Q: The target is the bacterial large ribosomal subunit protein uL23.

Target sequence: MTMTEFDPYAHVVRPVMTERSTGLKEKHNQYVFEVQLGSTKTDIKRAIEHIFKVHVSRVRTMRVGGKFRRFGRNTGYRPDWKKAFVTLKSGETIDLMEQSA

Starting minibinder: PPRIYLNGRVYLLKIEQKVPSRLMEKYRRELMRLGVRFWMARNKEGYLLVFVDVERLSERKRRQVRRALRRFIREVEQ

Co-folded model of the target and the binder:
């Protein structure tokens, strides 16, 4: 295991892509990511800038309740997560493609 | 140099060098064949990041994903 105490890559869990997030890219140069609950806006800004080599102009966050996401054995087992709306500096983009079979 | 970050939710492959489009497409198809949910991101310098959702995958499938990502690294470093 290569986990360290502080790792910029540990703040960003994964991209979030929906039909609405695609519109945000075109209109506001905005990208949506799932991030760790403990990540601050500054942490997220630094992490995204480091990971994607871009400049971030704004970060907004919201906490998303994880209470009922699947019917598993325990309905209250899923932790909350944090959604980050990251706006890039004008003229910068992330070439992001989601794939699933 | 390429690196893989592992946790119980997402595997992240980070390649901080240019990746030929043919290799990127090869491994995009490989991950699609595995039936896993993944994302690929490339910055304007051509550096590549691959996120693979492994949260609901069996250990067998996780091993298959890890093997594919390690093979990708080897081909990039050749």

A: All structures and binding effects here are model predictions, and experiments might show something different.

Q: The first trial is N7V. The binder's Asn7, in its first strand, has no steady contact with the target. What does valine do?

A: Predicted affinity rises, and this becomes the working design. Val7 rests against the target's Val13 and Gln36, probably adding a small nonpolar contact with a side chain well suited to a strand.

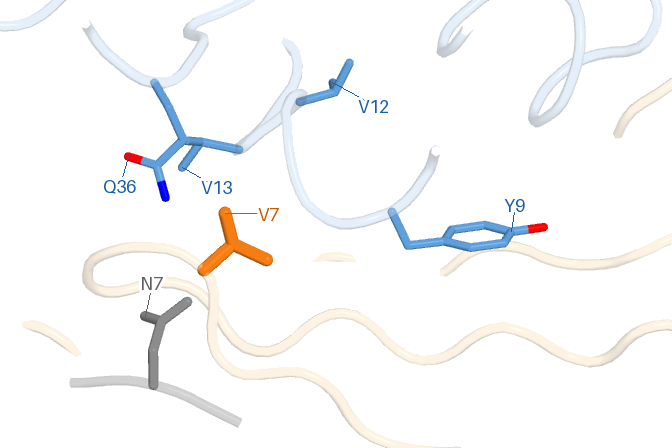
N7V near target Tyr9, Val12, Val13 and Gln36, with the old binder laid onto the new pose, the old side chain gray, the new one orange and target residues blue. These views use one predicted model apiece and draw its polar contacts as dashes; the text follows the consensus of the predictions, so the two can differ.

Q: In the same strand, Tyr5 lies against the target's Tyr9. What about Y5H?

A: It is predicted to improve binding and is kept. His5 also lies against that tyrosine, so the contacts do not explain the gain.

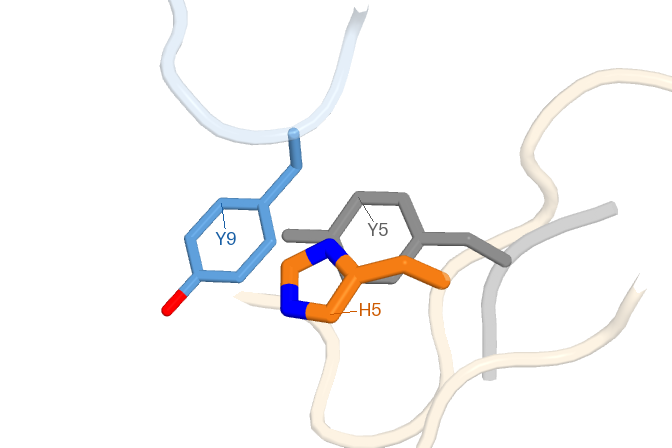
Y5H beside target Tyr9.

Q: E45K reverses the charge of a binder loop residue that grazes the target's Lys53. How does it fare?

A: Predicted affinity holds about level, so Glu45 stays. Lys45 finds no lasting partner, while the binder's Lys44 trades a salt bridge with target Glu92 for a hydrogen bond to the backbone of target Gly91. Those changes may offset each other.

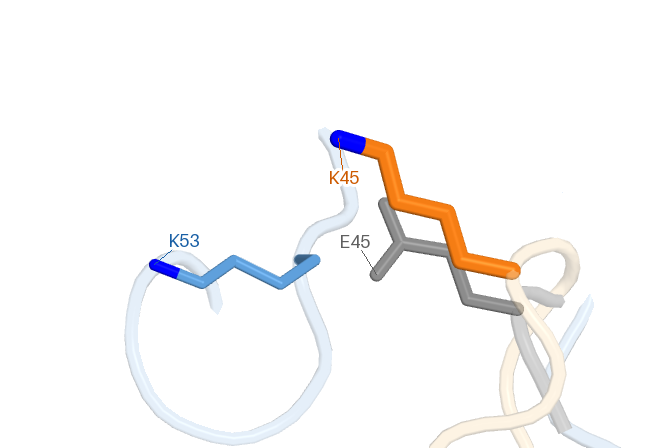
E45K with target Lys53.

Q: What if H5W and V36S come together? His5 touches the target's Tyr9, and Val36, in a binder loop, brushes the target's Ser100.

A: The pair is expected to hurt binding and is dropped. Trp5 still meets target Tyr9, and Ser36 has no stable contact. Among other shifts, the binder's Lys14 loses its hydrogen bonds to the backbone of target His50 and Ile51, bonding to Tyr9 instead. That may contribute, but neither substitution can be blamed alone.

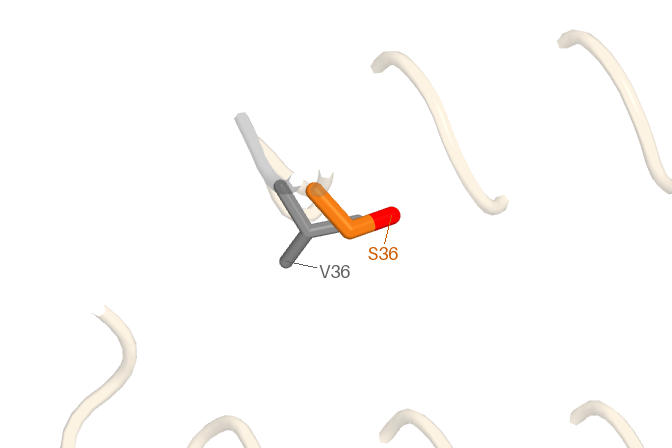
V36S, with no target residue near enough to draw.

Q: And V36Y alone, replacing that light touch on the target's Ser100?

A: Predicted affinity falls, so Val36 remains. Tyr36 makes no steady contact. The target's Arg78 gains a salt bridge with binder Glu55 but also has the like charge of binder Arg56 nearby, leaving no clear cause.

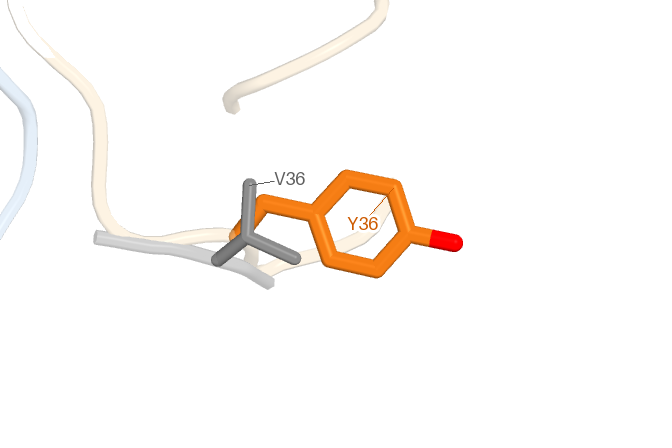
V36Y, with no target residue within drawing range.

Q: The binder's loop residue Arg37 sits near another positive charge, the target's Arg14. Does R37K matter?

A: Predicted binding is about the same, and Arg37 is retained. Lys37 only skims the target's Gln99. Any relief from repulsion seems too small to count.

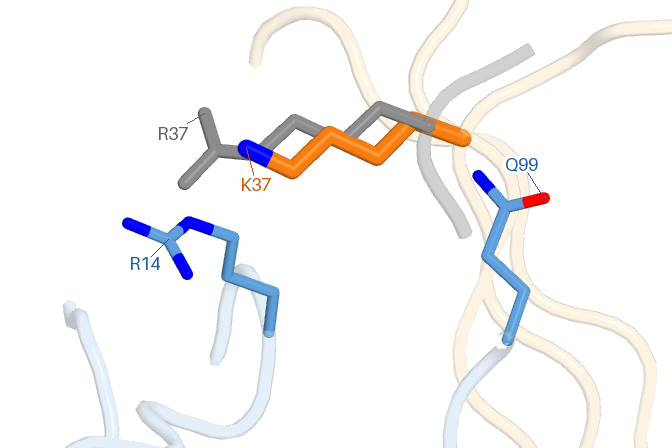
R37K with target Arg14 and Gln99.

Q: Asn43, in the binder's third strand, touches the target's Phe52 and hydrogen-bonds to its backbone. What follows from N43A?

A: Predicted affinity falls sharply, so Asn43 stays. Ala43 still touches that phenylalanine, but a methyl group cannot supply the hydrogen bond, which is the likely reason.

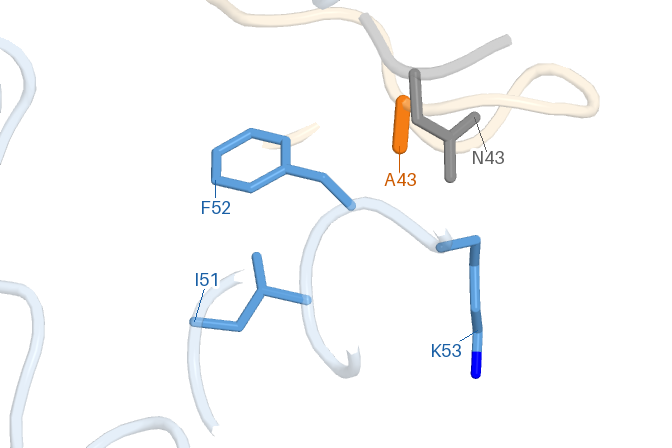
N43A among target Ile51, Phe52 and Lys53.

Q: Phe38, in the same strand, makes only slight contact with the target's Gln99 in the working design. How about F38K?

A: It is predicted to impair binding severely and is rejected. The variant cannot be placed reliably on the target, so its contacts are unknown. Perhaps the aromatic ring supports the binder's fold and holds this strand in position.

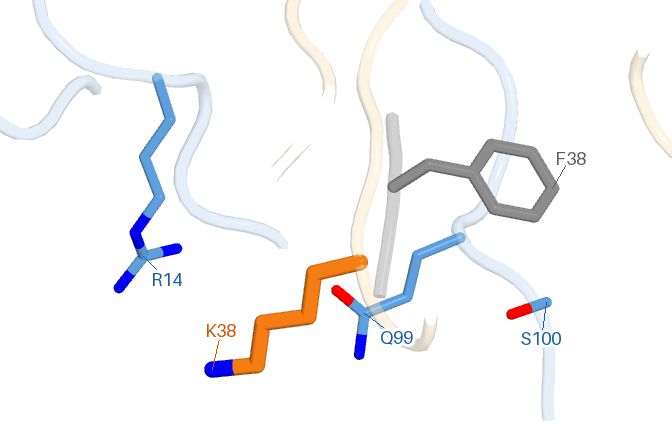
F38K laid onto the earlier design's pose, with target Arg14, Gln99 and Ser100.

Q: The next trial combines V7M and E16R. The binder's Val7 rests on target Val13, and its loop residue Glu16 just reaches target Tyr9. What happens?

A: Together they are expected to hurt binding badly, and neither is kept. Met7 lies against target Tyr9 and Val12 instead, while Arg16 has no steady partner. The binder also loses the hydrogen bonds from Lys14 to the target backbone and the contact of Met40 with target Met97. The longer methionine may disturb the fit, but its effect cannot be separated from the charge reversal.

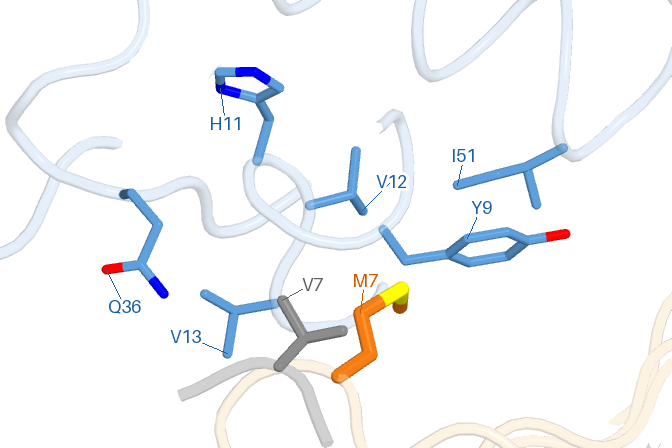
V7M with nearby target residues, including Tyr9, Val12, Val13 and Gln36.

Q: Ala41, in the binder's third strand, sits against the target's Leu96. What does A41L bring?

A: Predicted affinity falls steeply, so alanine is retained. Leu41 reaches target Pro15 and Phe52 as well as Leu96. However, binder Asn43 loses its hydrogen bond to the Phe52 backbone, and binder Met40 no longer nestles against target Met97. The extra bulk probably wedges the strand away from its partners.

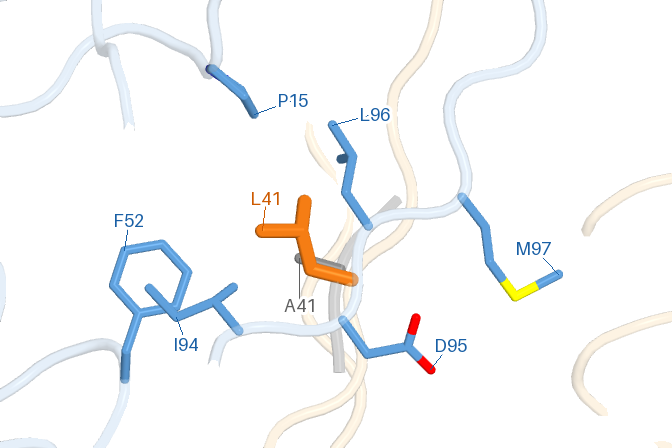
A41L with nearby target residues, including Pro15, Phe52, Leu96 and Met97.

Q: Back at the binder's Val36, which grazes target Ser100, what does V36H do?

A: Histidine is predicted to impair binding and is set aside. It makes only glancing contact with target Gln99 and Ala101. Since every replacement tried here has accompanied a loss, valine may help shape the binder's own loop.

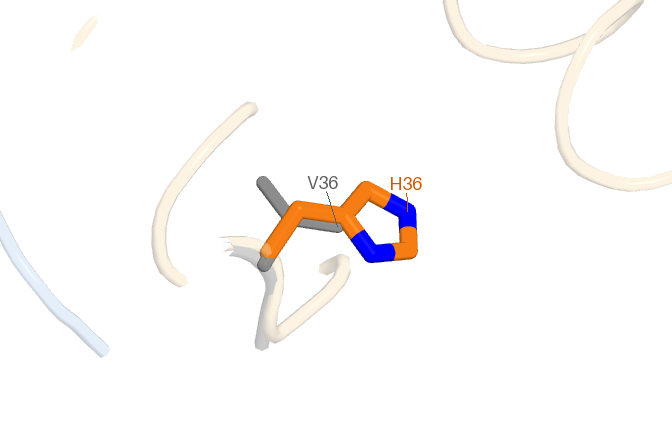
V36H, with no target residue close enough to show.

Q: What about K14P with L49A? Lys14, in the binder's second strand, hydrogen-bonds to the backbone of target His50 and Ile51, leans on Ile51 and sits near the positive Lys53. Leu49, in its fourth strand, touches target Ile51 and Phe52.

A: Predicted affinity rises, and both enter the working design. Pro14 meets target Tyr9, and Ala49 keeps contact with target Phe52. New hydrogen bonds run from binder Glu16 to target Tyr9, and from binder Asn43 and Lys44 to the backbone of target Lys53 and Gly91, respectively. Lys44 loses its salt bridge with target Glu92, and binder Ala41 leaves target Leu96. Smaller side chains and less repulsion may let the surfaces settle together differently, though neither substitution can be credited alone.

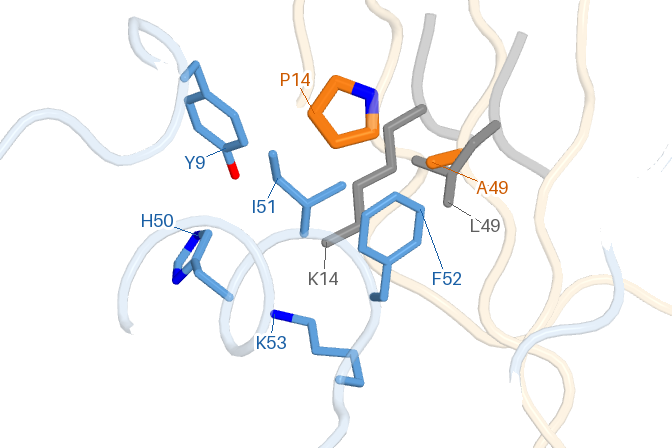
K14P and L49A with target Tyr9, His50, Ile51, Phe52 and Lys53.

Q: The binder's Glu16 now hydrogen-bonds to target Tyr9. What is the effect of E16G?

A: Little change in binding is expected, and Glu16 stays. Gly16 has no lasting contact, which suggests that this loop's hydrogen bond adds little overall.

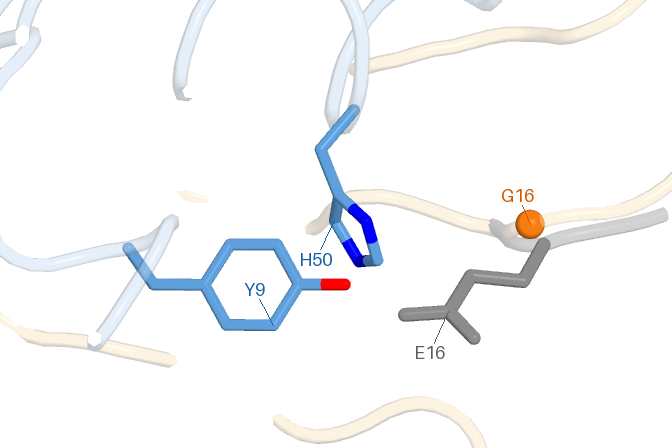
E16G with target Tyr9 and His50.

Q: H5Y restores the binder's original tyrosine where His5 touches target Tyr9. How does it compare?

A: Predicted affinity is essentially unchanged, so His5 remains. Tyr5 meets the same target ring. Histidine's earlier advantage may have depended on the surrounding residues, which have since changed.

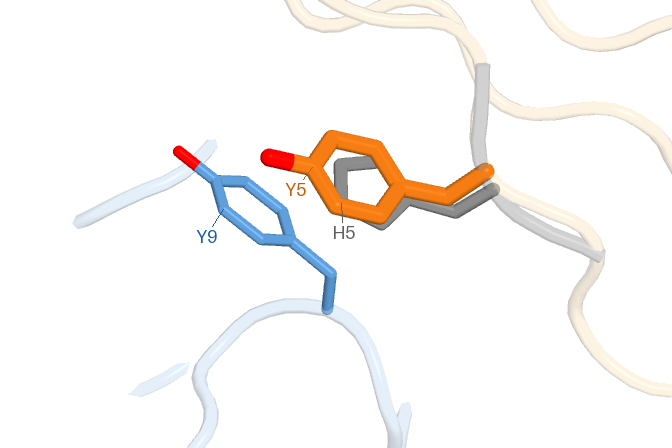
H5Y beside target Tyr9.

Q: Met32, in the binder's first helix, lies against the target's Gln99. And M32L?

A: The substitution is predicted to be neutral and is not adopted. Leu32 makes the same contact, so either nonpolar side chain seems adequate.

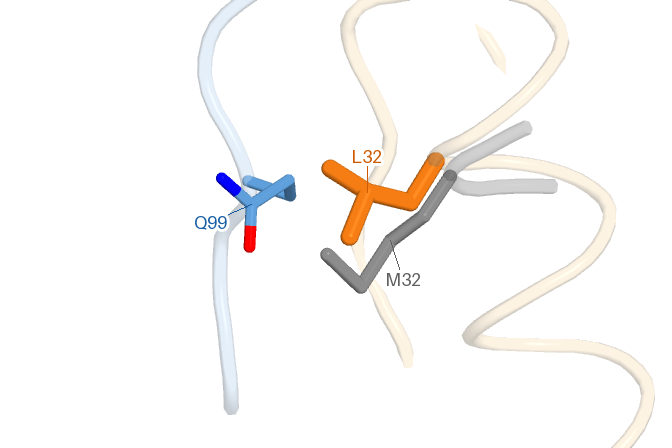
M32L next to target Gln99.

Q: What of V10F with F51D? Val10, in the binder's second strand, touches target Val13. Phe51, in its fourth, covers target Val13, Arg14, Pro15 and Phe52.

A: This pair is predicted to impair binding greatly and is discarded. Phe10 contacts target Val13 and Arg14, but Asp51 only brushes those two and Pro15, and no longer reaches Phe52. Putting a short, charged side chain on a largely nonpolar patch is a plausible cause, although the bulk of Phe10 could also contribute.

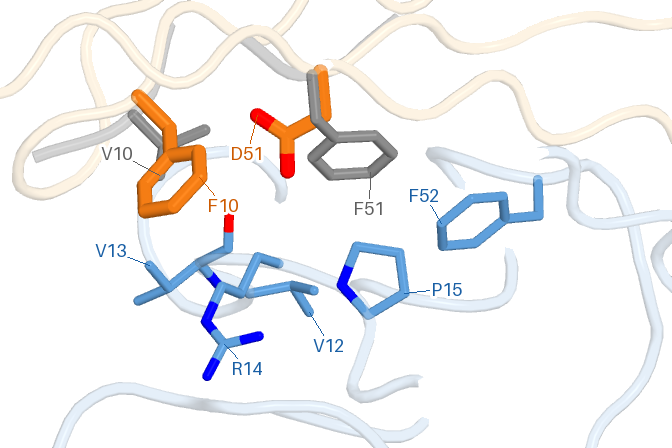
F51D and V10F with target Val12, Val13, Arg14, Pro15 and Phe52.

Q: Which design comes out best overall?

A: The one carrying Y5H, N7V, K14P and L49A, whose predicted binding is far better than that of the starting design and whose interface is modelled with confidence.

Its sequence: PPRIHLVGRVYLLPIEQKVPSRLMEKYRRELMRLGVRFWMARNKEGYLAVFVDVERLSERKRRQVRRALRRFIREVEQ

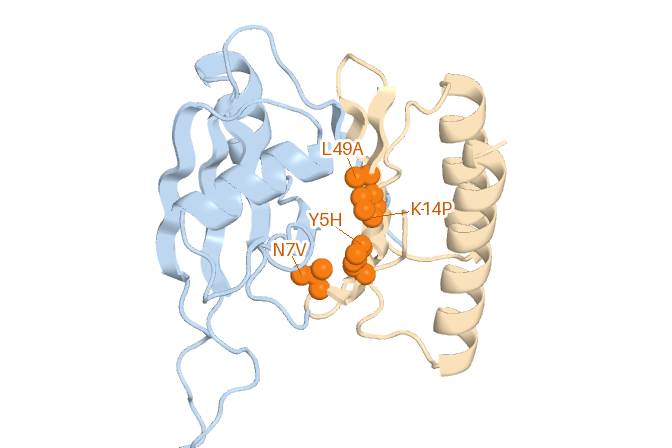
The whole final complex, with the target pale blue, the binder pale orange and side chains that differ from the start as orange spheres.

Q: So what does this target want from a binder?

A: The predictions favor a strand that pairs with the target's C-terminal stretch, with backbone hydrogen bonds from binder Phe38, Met40 and Arg42 to target Gln99, Met97 and Asp95. Along that binder strand, they favor phenylalanine at 38, a small residue at 41 and an asparagine at 43 that can bond to the target backbone at Phe52 and Lys53.

They also favor nonpolar cover for target Val13, Pro15 and Phe52, supplied by compact valines at binder positions 7 and 10 and the rings of Trp39 and Phe51. Target Tyr9 is met by binder Leu12, Pro14 and either histidine or tyrosine at 5. Pro14 and Ala49 are supported only as a pair.

The changes to avoid in the binder are lysine at 38, extra bulk at 41, loss of the hydrogen bond at 43 and replacement of Val36, along with the pairs V7M with E16R and V10F with F51D. The single substitutions tried at 16, 32, 37 and 45 leave predicted affinity about the same, suggesting more freedom there.